Variants of a minibinder against the CRM domain of CRS2-associated factor 2

The target was the CRM domain of mitochondrial CRS2-associated factor 2 from Arabidopsis thaliana.

Target sequence: ETLTEDEVTELIERYRHSDCTRQINLGKGGVTHNMIDDIHNHWKKAEAVRIKCLGVPTLDMDNICFHLEEKSGGKIVYRNINILVLYRGRNYDPKSRPI

Starting minibinder, 94 residues: SKELRRAKRAARKAIRAGFAEMLALMKKKGKITKKDLKKFKAQIKNDYGANFGGFSKDFLDTVDDLDFDEDLDDEDEEEYLLSFFNLLLKFVNQ

A model of the two together, with the target as the first chain:
Amino acid sequence: ETLTEDEVTELIERYRHSDCTRQINLGKGGVTHNMIDDIHNHWKKAEAVRIKCLGVPTLDMDNICFHLEEKSGGKIVYRNINILVLYRGRNYDPKSRPI
Amino acid sequence: SKELRRAKRAARKAIRAGFAEMLALMKKKGKITKKDLKKFKAQIKNDYGANFGGFSKDFLDTVDDLDFDEDLDDEDEEEYLLSFFNLLLKFVNQ
């Protein structure tokens, strides 16, 4: 169930770059219900999603990461200033969304 | 190599000058607009490209990811800008 070091490295490299097409912007509203819905929609087709935090939310990235993991059920596997990669989990079932 | 060191020095100078200009705009106008940010990004990409003959992917990612959804107009958002400035310098210094 836990990703190996090589698996984590490959996952991060696939999603951390700014040309990644699976990106959600996180603005002043923080971690909203609409954002959680968008995350799960991406997770139907892909293991992870790139999250780009804009402006004020970036001043407390620990809080953002906590709420993202808590509300989505996913795991933050990469963080660089305002950029996160949020992994859905190895056992994620696209047909049976947990939240 | 003398050429690489000259290029890195020029890039650092351009990044510092651009950041100083953005801080001066904040002090003078009370805000940094998205248009101001766009000008800064274009200037940095142009100066970096001219001195290095190209861009590292990490540097381009950092410049592209420097963003905000409203004008920067308070002290908290200045810290956000500073963190990106420091990251840009880190990549040039590699």

The site combined a polar, largely basic set of target residues (R16, H17, S18, K28, R50 and K52) with hydrophobic surface around target L54, V56, L59, I81 and I83. The binder met it with helix 3, helix 4 and the acidic loop between them. All structures described here, and all gains, losses and neutral outcomes, were computed rather than measured. Each variant was built on the incumbent, the best design up to that point, and compared with it. Residues belong to the binder unless assigned to the target.

K57Y+D69E+S83L altered all three binding segments. K57 in helix 3 had rested against target H17 and formed a salt bridge with target D19, loop residue D69 had hydrogen-bonded to the backbone of target K28 and touched target L54, and S83 in helix 4 had grazed target I81. Predicted affinity decreased sharply. No reliable binding arrangement emerged, leaving the responsible change unidentified.

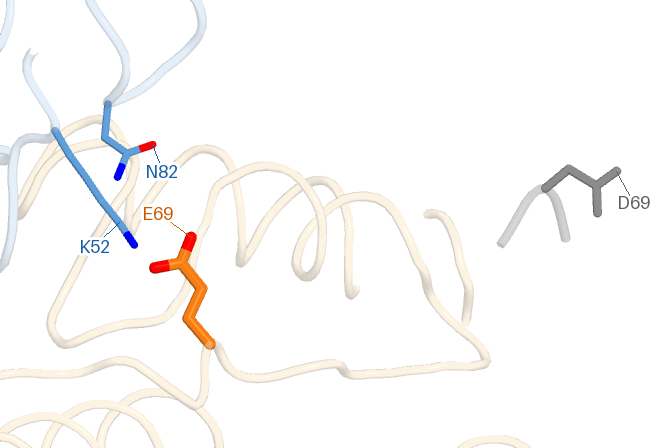
D69E near target K52 and N82, with the old binder laid onto the new pose, the old side chain in gray, the new one in orange and target residues in blue. In every panel, a dashed line is a polar contact in that particular model; a bond that most other predictions lack is treated as absent in the text.

In E70I+E79K+L87G, the loop gave up a glutamate that had paired with target K28. In helix 4, E79 had only brushed target L59, while L87 had leaned on target I81. The combination was predicted to be tolerated, and the incumbent stayed. I70 still touched target K28, K79 lay against target L59, and G87 scarcely reached target I81. New contacts, including a hydrogen bond from T62 to target N80, may have offset the losses.

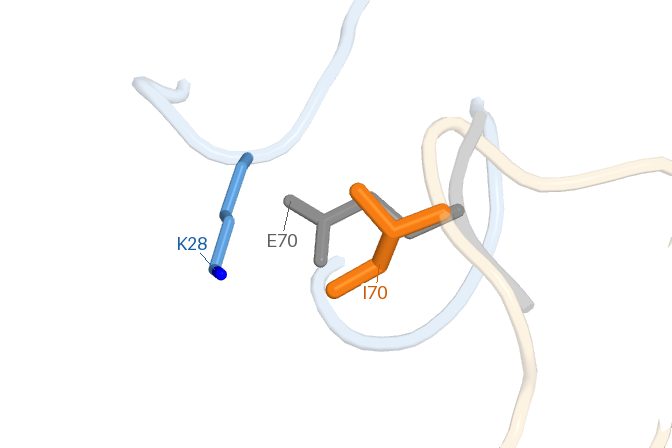
E70I beside target K28.

D67R+D69I+F84L replaced two loop aspartates and a helix 4 phenylalanine. D67 had formed a salt bridge with target K52, D69 had bonded to the target K28 backbone, and F84 had covered target I81 and N82. The variant was predicted to be severely damaging and could not be placed with confidence. Removing two acids and adding an arginine near target lysines plausibly spoiled the charge match.

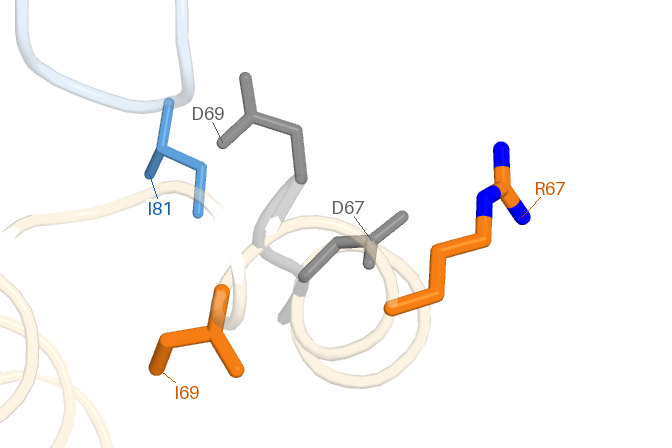
D69I and D67R with target I81, the old binder superimposed on the new pose.

K57L+D61L+Y80V put aliphatic side chains at three contact positions. K57 had engaged target H17 and D19, D61 in helix 3 had hydrogen-bonded to target H17 and S18, and Y80 in helix 4 had sat against target G55 and T58. A large decrease in predicted affinity followed, with no dependable pose. Leucine cannot make the side-chain hydrogen bonds of D61, which may have contributed.

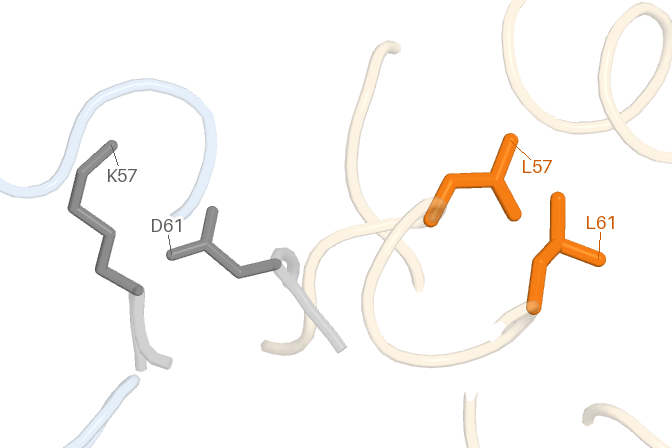
D61L and K57L, with the old binder laid onto the new pose and no target residue near enough to draw.

K57A+L60Y+D65L lay entirely within helix 3. K57 had met target H17 and D19, and L60 had skimmed target S18. D65 had made a salt bridge with target R50, a backbone hydrogen bond to target N82 and a contact with target I83. These changes were predicted to be highly damaging, and the binder's placement became uncertain. Losing the acid opposite target R50 was one likely cause.

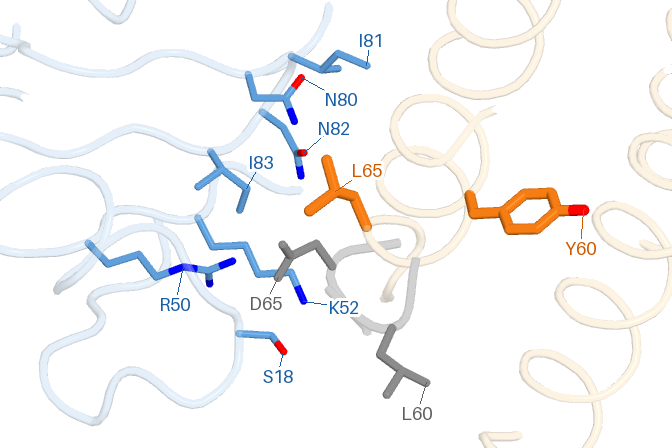
D65L and L60Y among target S18, R50, K52, N80, I81, N82 and I83.

D61S+D67E+E70Q exchanged three acids for other polar residues. D61 had bonded to target H17 and S18, while D67 and E70 had paired with target K52 and K28, respectively. Predicted affinity decreased. The binder took a different pose, in which S61 hydrogen-bonded to target K52 and neither E67 nor Q70 held a consistent contact. Polarity alone was apparently insufficient to preserve the original arrangement.

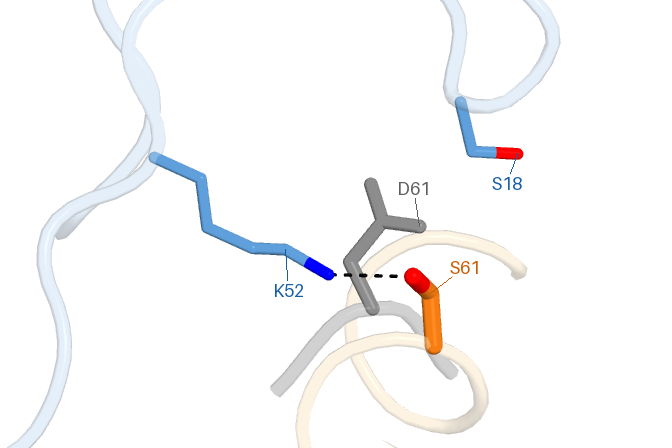
D61S with target S18 and K52, the old binder overlaid on the new pose.

D61E+E79K+S83N lengthened the acid facing target H17 and S18 and changed two helix 4 residues that had hardly reached the target, E79 near target L59 and S83 near target I81. Predicted affinity increased, and this variant became the incumbent. E61 kept the aspartate's hydrogen bonds, N83 bonded to target T58 and touched target L59, and K79 remained marginal. Elsewhere, T62 gained a hydrogen bond to target N80 and Y80 settled against target V56 and L59, while K57 lost its contacts and D64 its bond to target S18. The longer acid may have let both helices sit more favorably, although the three changes were not separated here.

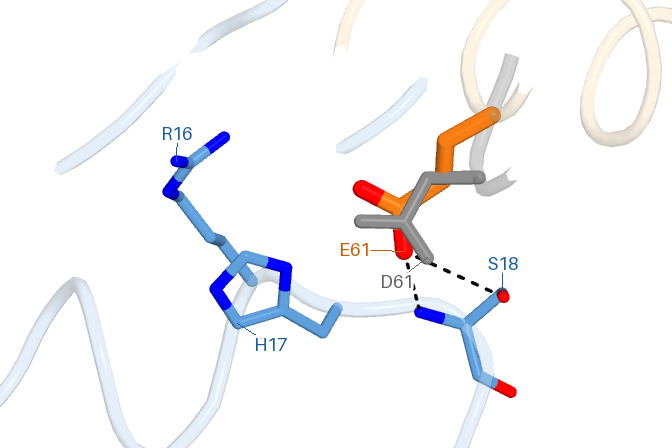
D61E beside target R16, H17 and S18.

K38Q+E61D+L87A changed K38 in helix 2, which had no lasting target contact, shortened the acid bonded to target H17 and S18, and trimmed the leucine on target I81. The set was predicted to be damaging. D61 still hydrogen-bonded to both partners and A87 still reached target I81, but Y80 lost target V56 and L59, and N83 also lost target L59. Poorer seating of helix 4 was a possible explanation.

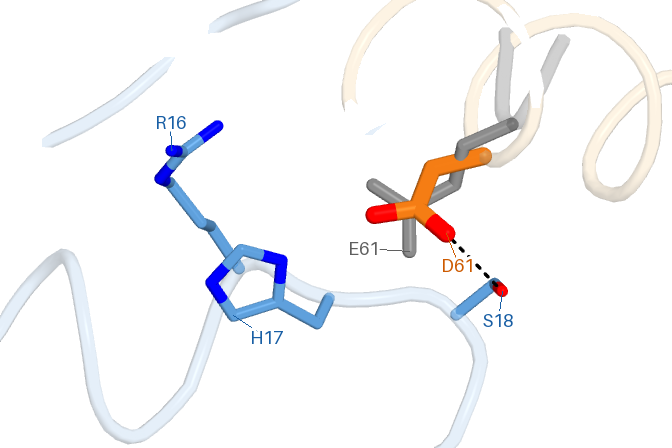
E61D with target R16, H17 and S18.

G54E+T62I+N83Q involved a helix 3 glycine without a stable contact, the threonine bonded to target N80, and the asparagine that met target T58 and L59. Predicted affinity decreased steeply, and no convincing complex was obtained. Isoleucine lacks the threonine hydroxyl, so a lost hydrogen bond was a reasonable suspect, though either other change could have mattered.

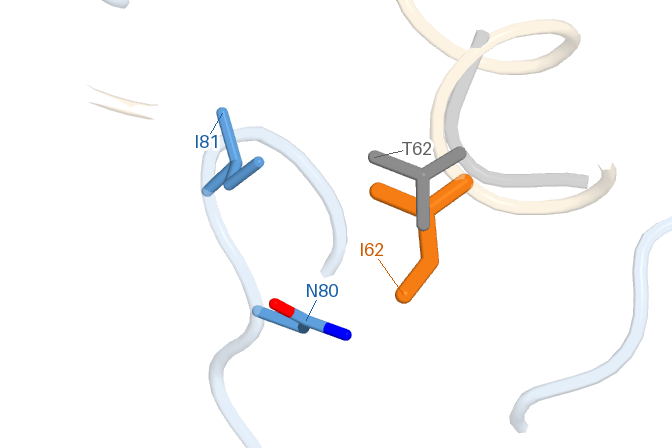
T62I beside target N80 and I81.

In D65H+D69W+N83T, rings replaced the aspartates that had engaged target R50 and the target K28 backbone, and threonine replaced the asparagine bonded to target T58. The result was predicted to be strongly damaging, with no well-defined pose. As with the earlier variants at positions 65 and 69, the replacements may have been unable to reproduce the interactions of a short acid.

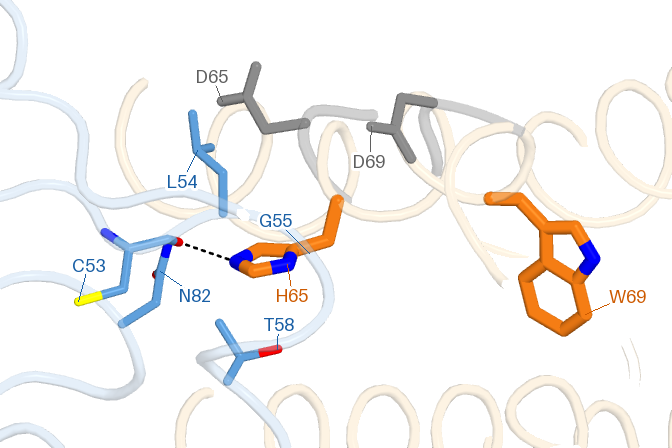
D65H and D69W with target C53, L54, G55, T58 and N82, the old binder laid onto the new pose.

L82T changed a single helix 4 residue that had no steady contact with the target. Predicted affinity decreased. T82 made no regular contact either, but Y80 came away from target V56 and L59 and F91 from target I81, while D76 gained target V56. The effect was presumably indirect, perhaps because threonine, smaller and less suited to a helix, altered how helix 4 sat.

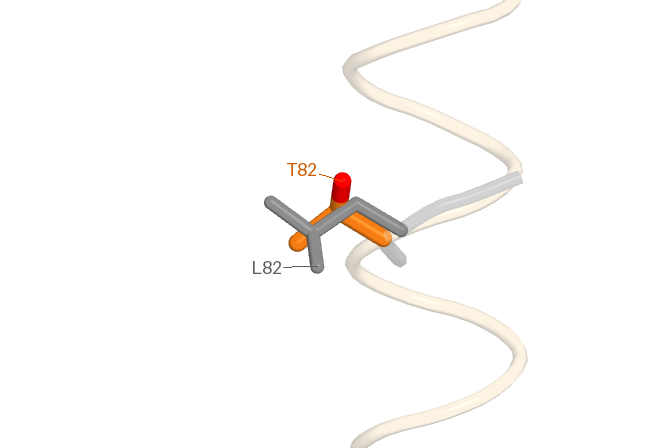
L82T, with no target residue close enough to be shown.

D65I placed a branched hydrophobic residue where the aspartate had paired with target R50 and contacted target N82 and I83. On its own, it was predicted to be severely damaging, and the binder had no trustworthy placement. This isolated position 65 as important, probably because its carboxylate complemented the target arginine, something leucine and histidine could not do either.

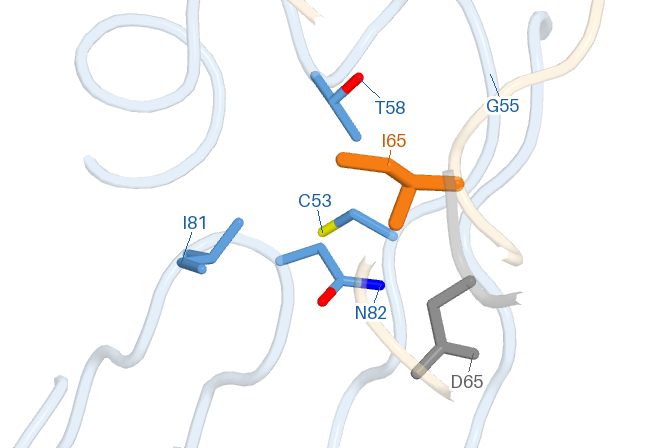
D65I with target C53, G55, T58, I81 and N82, the old binder superimposed on the new pose.

D65R+D67Q+Y80W reversed the charge facing target R50. It also replaced D67, which in this incumbent touched target L54 and shared a backbone hydrogen bond with target G55, and Y80, which lay on target V56 and L59. Predicted affinity decreased greatly, and the pose was unresolved. Repulsion between arginines would fit the other results at position 65, without clearing the accompanying changes.

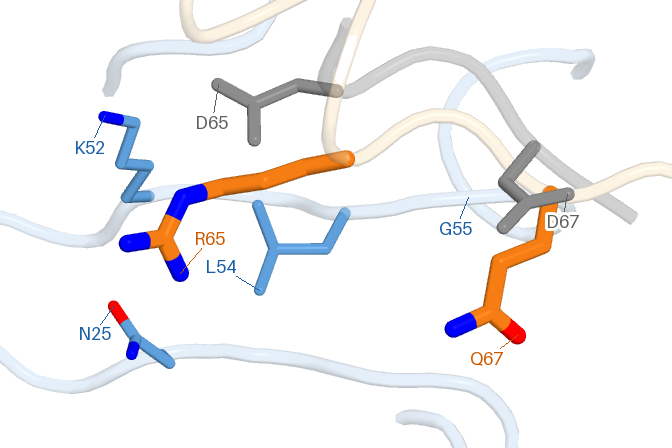
D65R and D67Q with target N25, K52, L54 and G55, the old binder overlaid on the new pose.

Y48F+L82V+F91Y changed two residues without regular target contacts, in helices 2 and 4, and added a hydroxyl to the helix 4 ring resting on target N80 and I81. The variant was predicted to be tolerated but was not carried forward. Y91 kept only target N80, Y80 lost its packing and D69 its hydrogen bond, while L66 gained target I81. The contacts did not readily explain the neutral outcome.

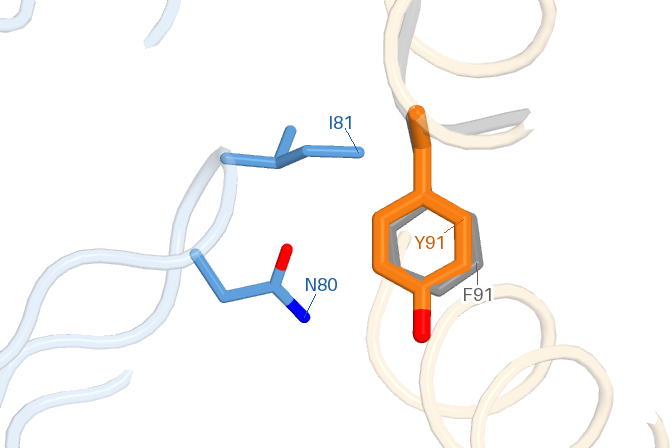
F91Y beside target N80 and I81.

Y80R substituted a flexible, positive side chain for the ring on target V56 and L59. Predicted affinity was essentially unchanged, and the incumbent was retained. R80 only grazed target V56, K90 picked up target I81, and E70 no longer lay against target K28. The tyrosine's packing therefore seemed dispensable in this background.

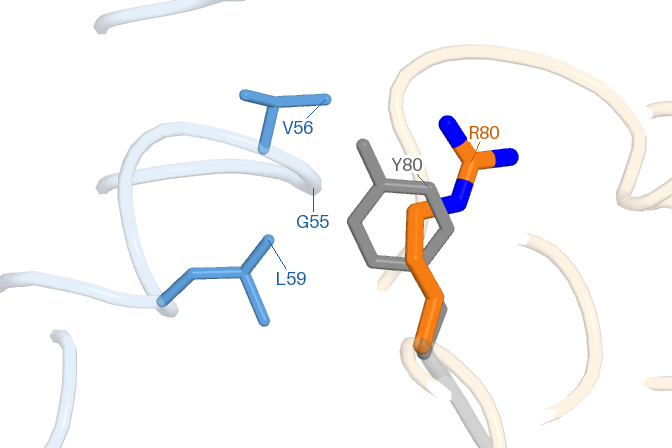
Y80R near target G55, V56 and L59.

E61D alone removed one methylene from the acid bonded to target H17 and S18. It was predicted to be highly damaging. D61 retained those bonds, but the pose shifted: K57 and D64 recovered their early contacts, while T62 lost its bond to target N80 and D65 its backbone bond to target N82. The shorter acid probably held the same partners only by drawing helix 3 into a less favorable position. This agreed in direction with the milder loss for K38Q+E61D+L87A.

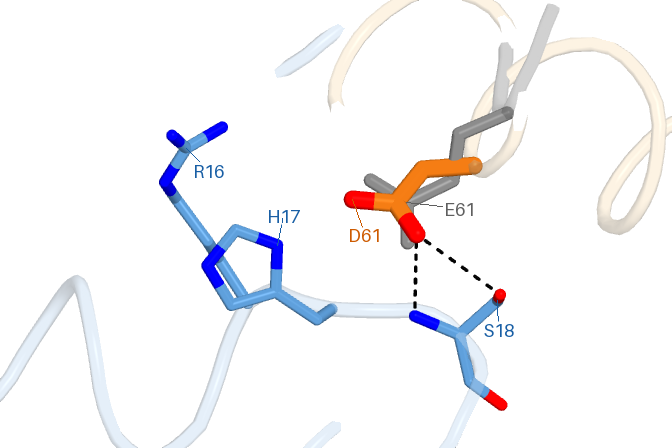
E61D next to target R16, H17 and S18.

D74P+E78K+L82T changed three helix 4 residues, none in sustained contact with the target. The combination was predicted to be advantageous and became the incumbent. The new residues also stayed off the target, but D71 took over the salt bridge to target K28 from E70, L72 reached target V56, Y80 met target T58, and D69 left target L54. Proline near the start of the helix and lysine in an acidic stretch may have steadied the local fold. Since L82T alone had been unfavorable, its effect evidently depended on its companions or was outweighed by them.

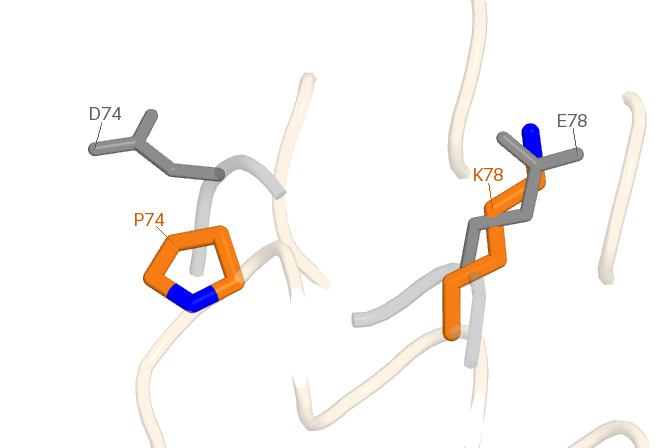
D74P and E78K, with no target residue within drawing distance.

F84I exchanged the helix 4 ring lying on target I81 for a smaller, branched side chain. Predicted affinity increased, making this the incumbent. I84 had no persistent target contact, and Y80 lost its contact with target T58, so the contacts did not account for the gain. Relief of crowding was possible but remained a conjecture.

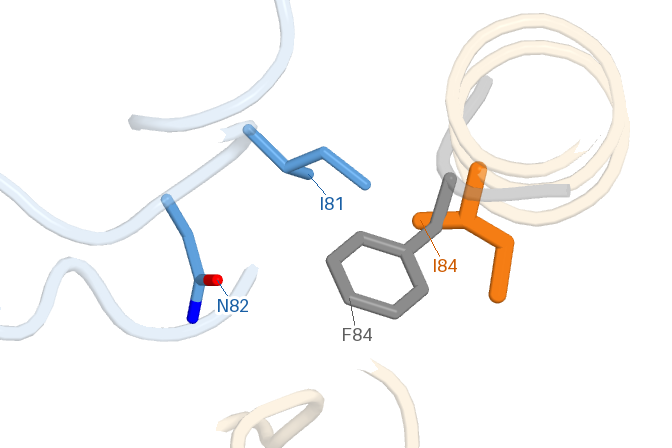
F84I near target I81 and N82.

T62V+N83Q+F91Y removed the hydroxyl from T62, which had bonded to target N80 and touched target I81. It also lengthened N83, which had engaged target L59 and the target T58 backbone, and extended the ring on target N80. The predicted decrease in affinity was large. V62 scarcely reached its former partners, whereas Q83 and Y91 kept theirs, and D76, K79 and L88 lost packing contacts. The missing hydroxyl would fit the T62I variant too, but both variants also carried N83Q, so the two positions could not be disentangled.

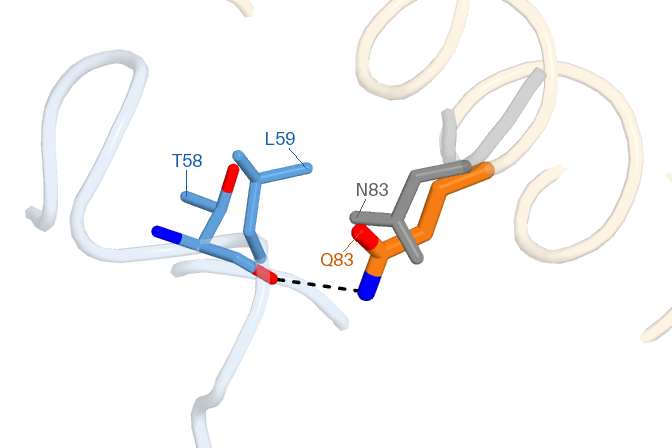
N83Q beside target T58 and L59.

The best design overall was the incumbent established by F84I, carrying D61E+D74P+E78K+E79K+L82T+S83N+F84I. Its predicted affinity was far higher than that of the start, and its interface was modelled with confidence.

Final sequence: SKELRRAKRAARKAIRAGFAEMLALMKKKGKITKKDLKKFKAQIKNDYGANFGGFSKDFLETVDDLDFDEDLDPEDEKKYLTNIFNLLLKFVNQ

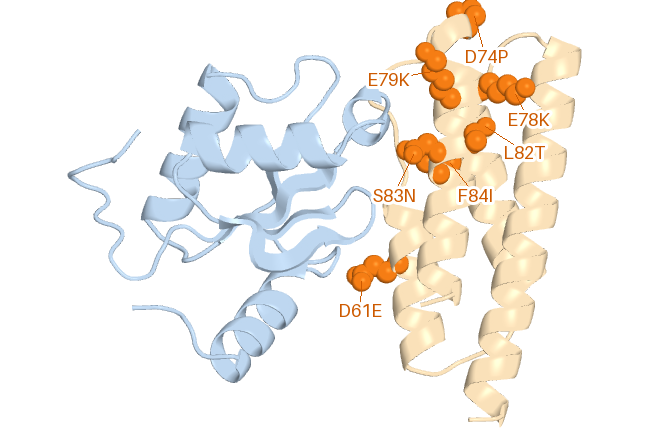
The whole final complex, with the target in pale blue, the binder in pale orange and side chains that differ from the start as orange spheres.

Taken together, the predictions favored an acidic helix 3 against the target's polar, basic surface. Single changes gave the firmest support to glutamate over aspartate at position 61, bonding to target H17 and S18, and to aspartate at 65, opposite target R50. D58 paired with target R16 but was never varied. The favored loop kept D67 and D69 along target L54, G55 and the target K28 backbone, with another acid near that lysine, E70 in the final model. Threonine at 62 and asparagine at 83 supplied hydrogen bonds to target N80 and T58. Every variant that replaced T62, D67, D69 or N83 lost predicted affinity, although always with other changes present.

On helix 4, the favored design covered target V56 and L59 with D76, K79 and N83, and target N80 and I81 with L87, L88 and F91. Bulk was not always rewarded: isoleucine was preferred to phenylalanine at 84, and position 80 accepted arginine. Away from the interface, P74, K78 and T82 were favored as a group. The predictions argued against removing the acid at 65, shortening the one at 61, stripping the loop of its aspartates, or introducing T82 by itself.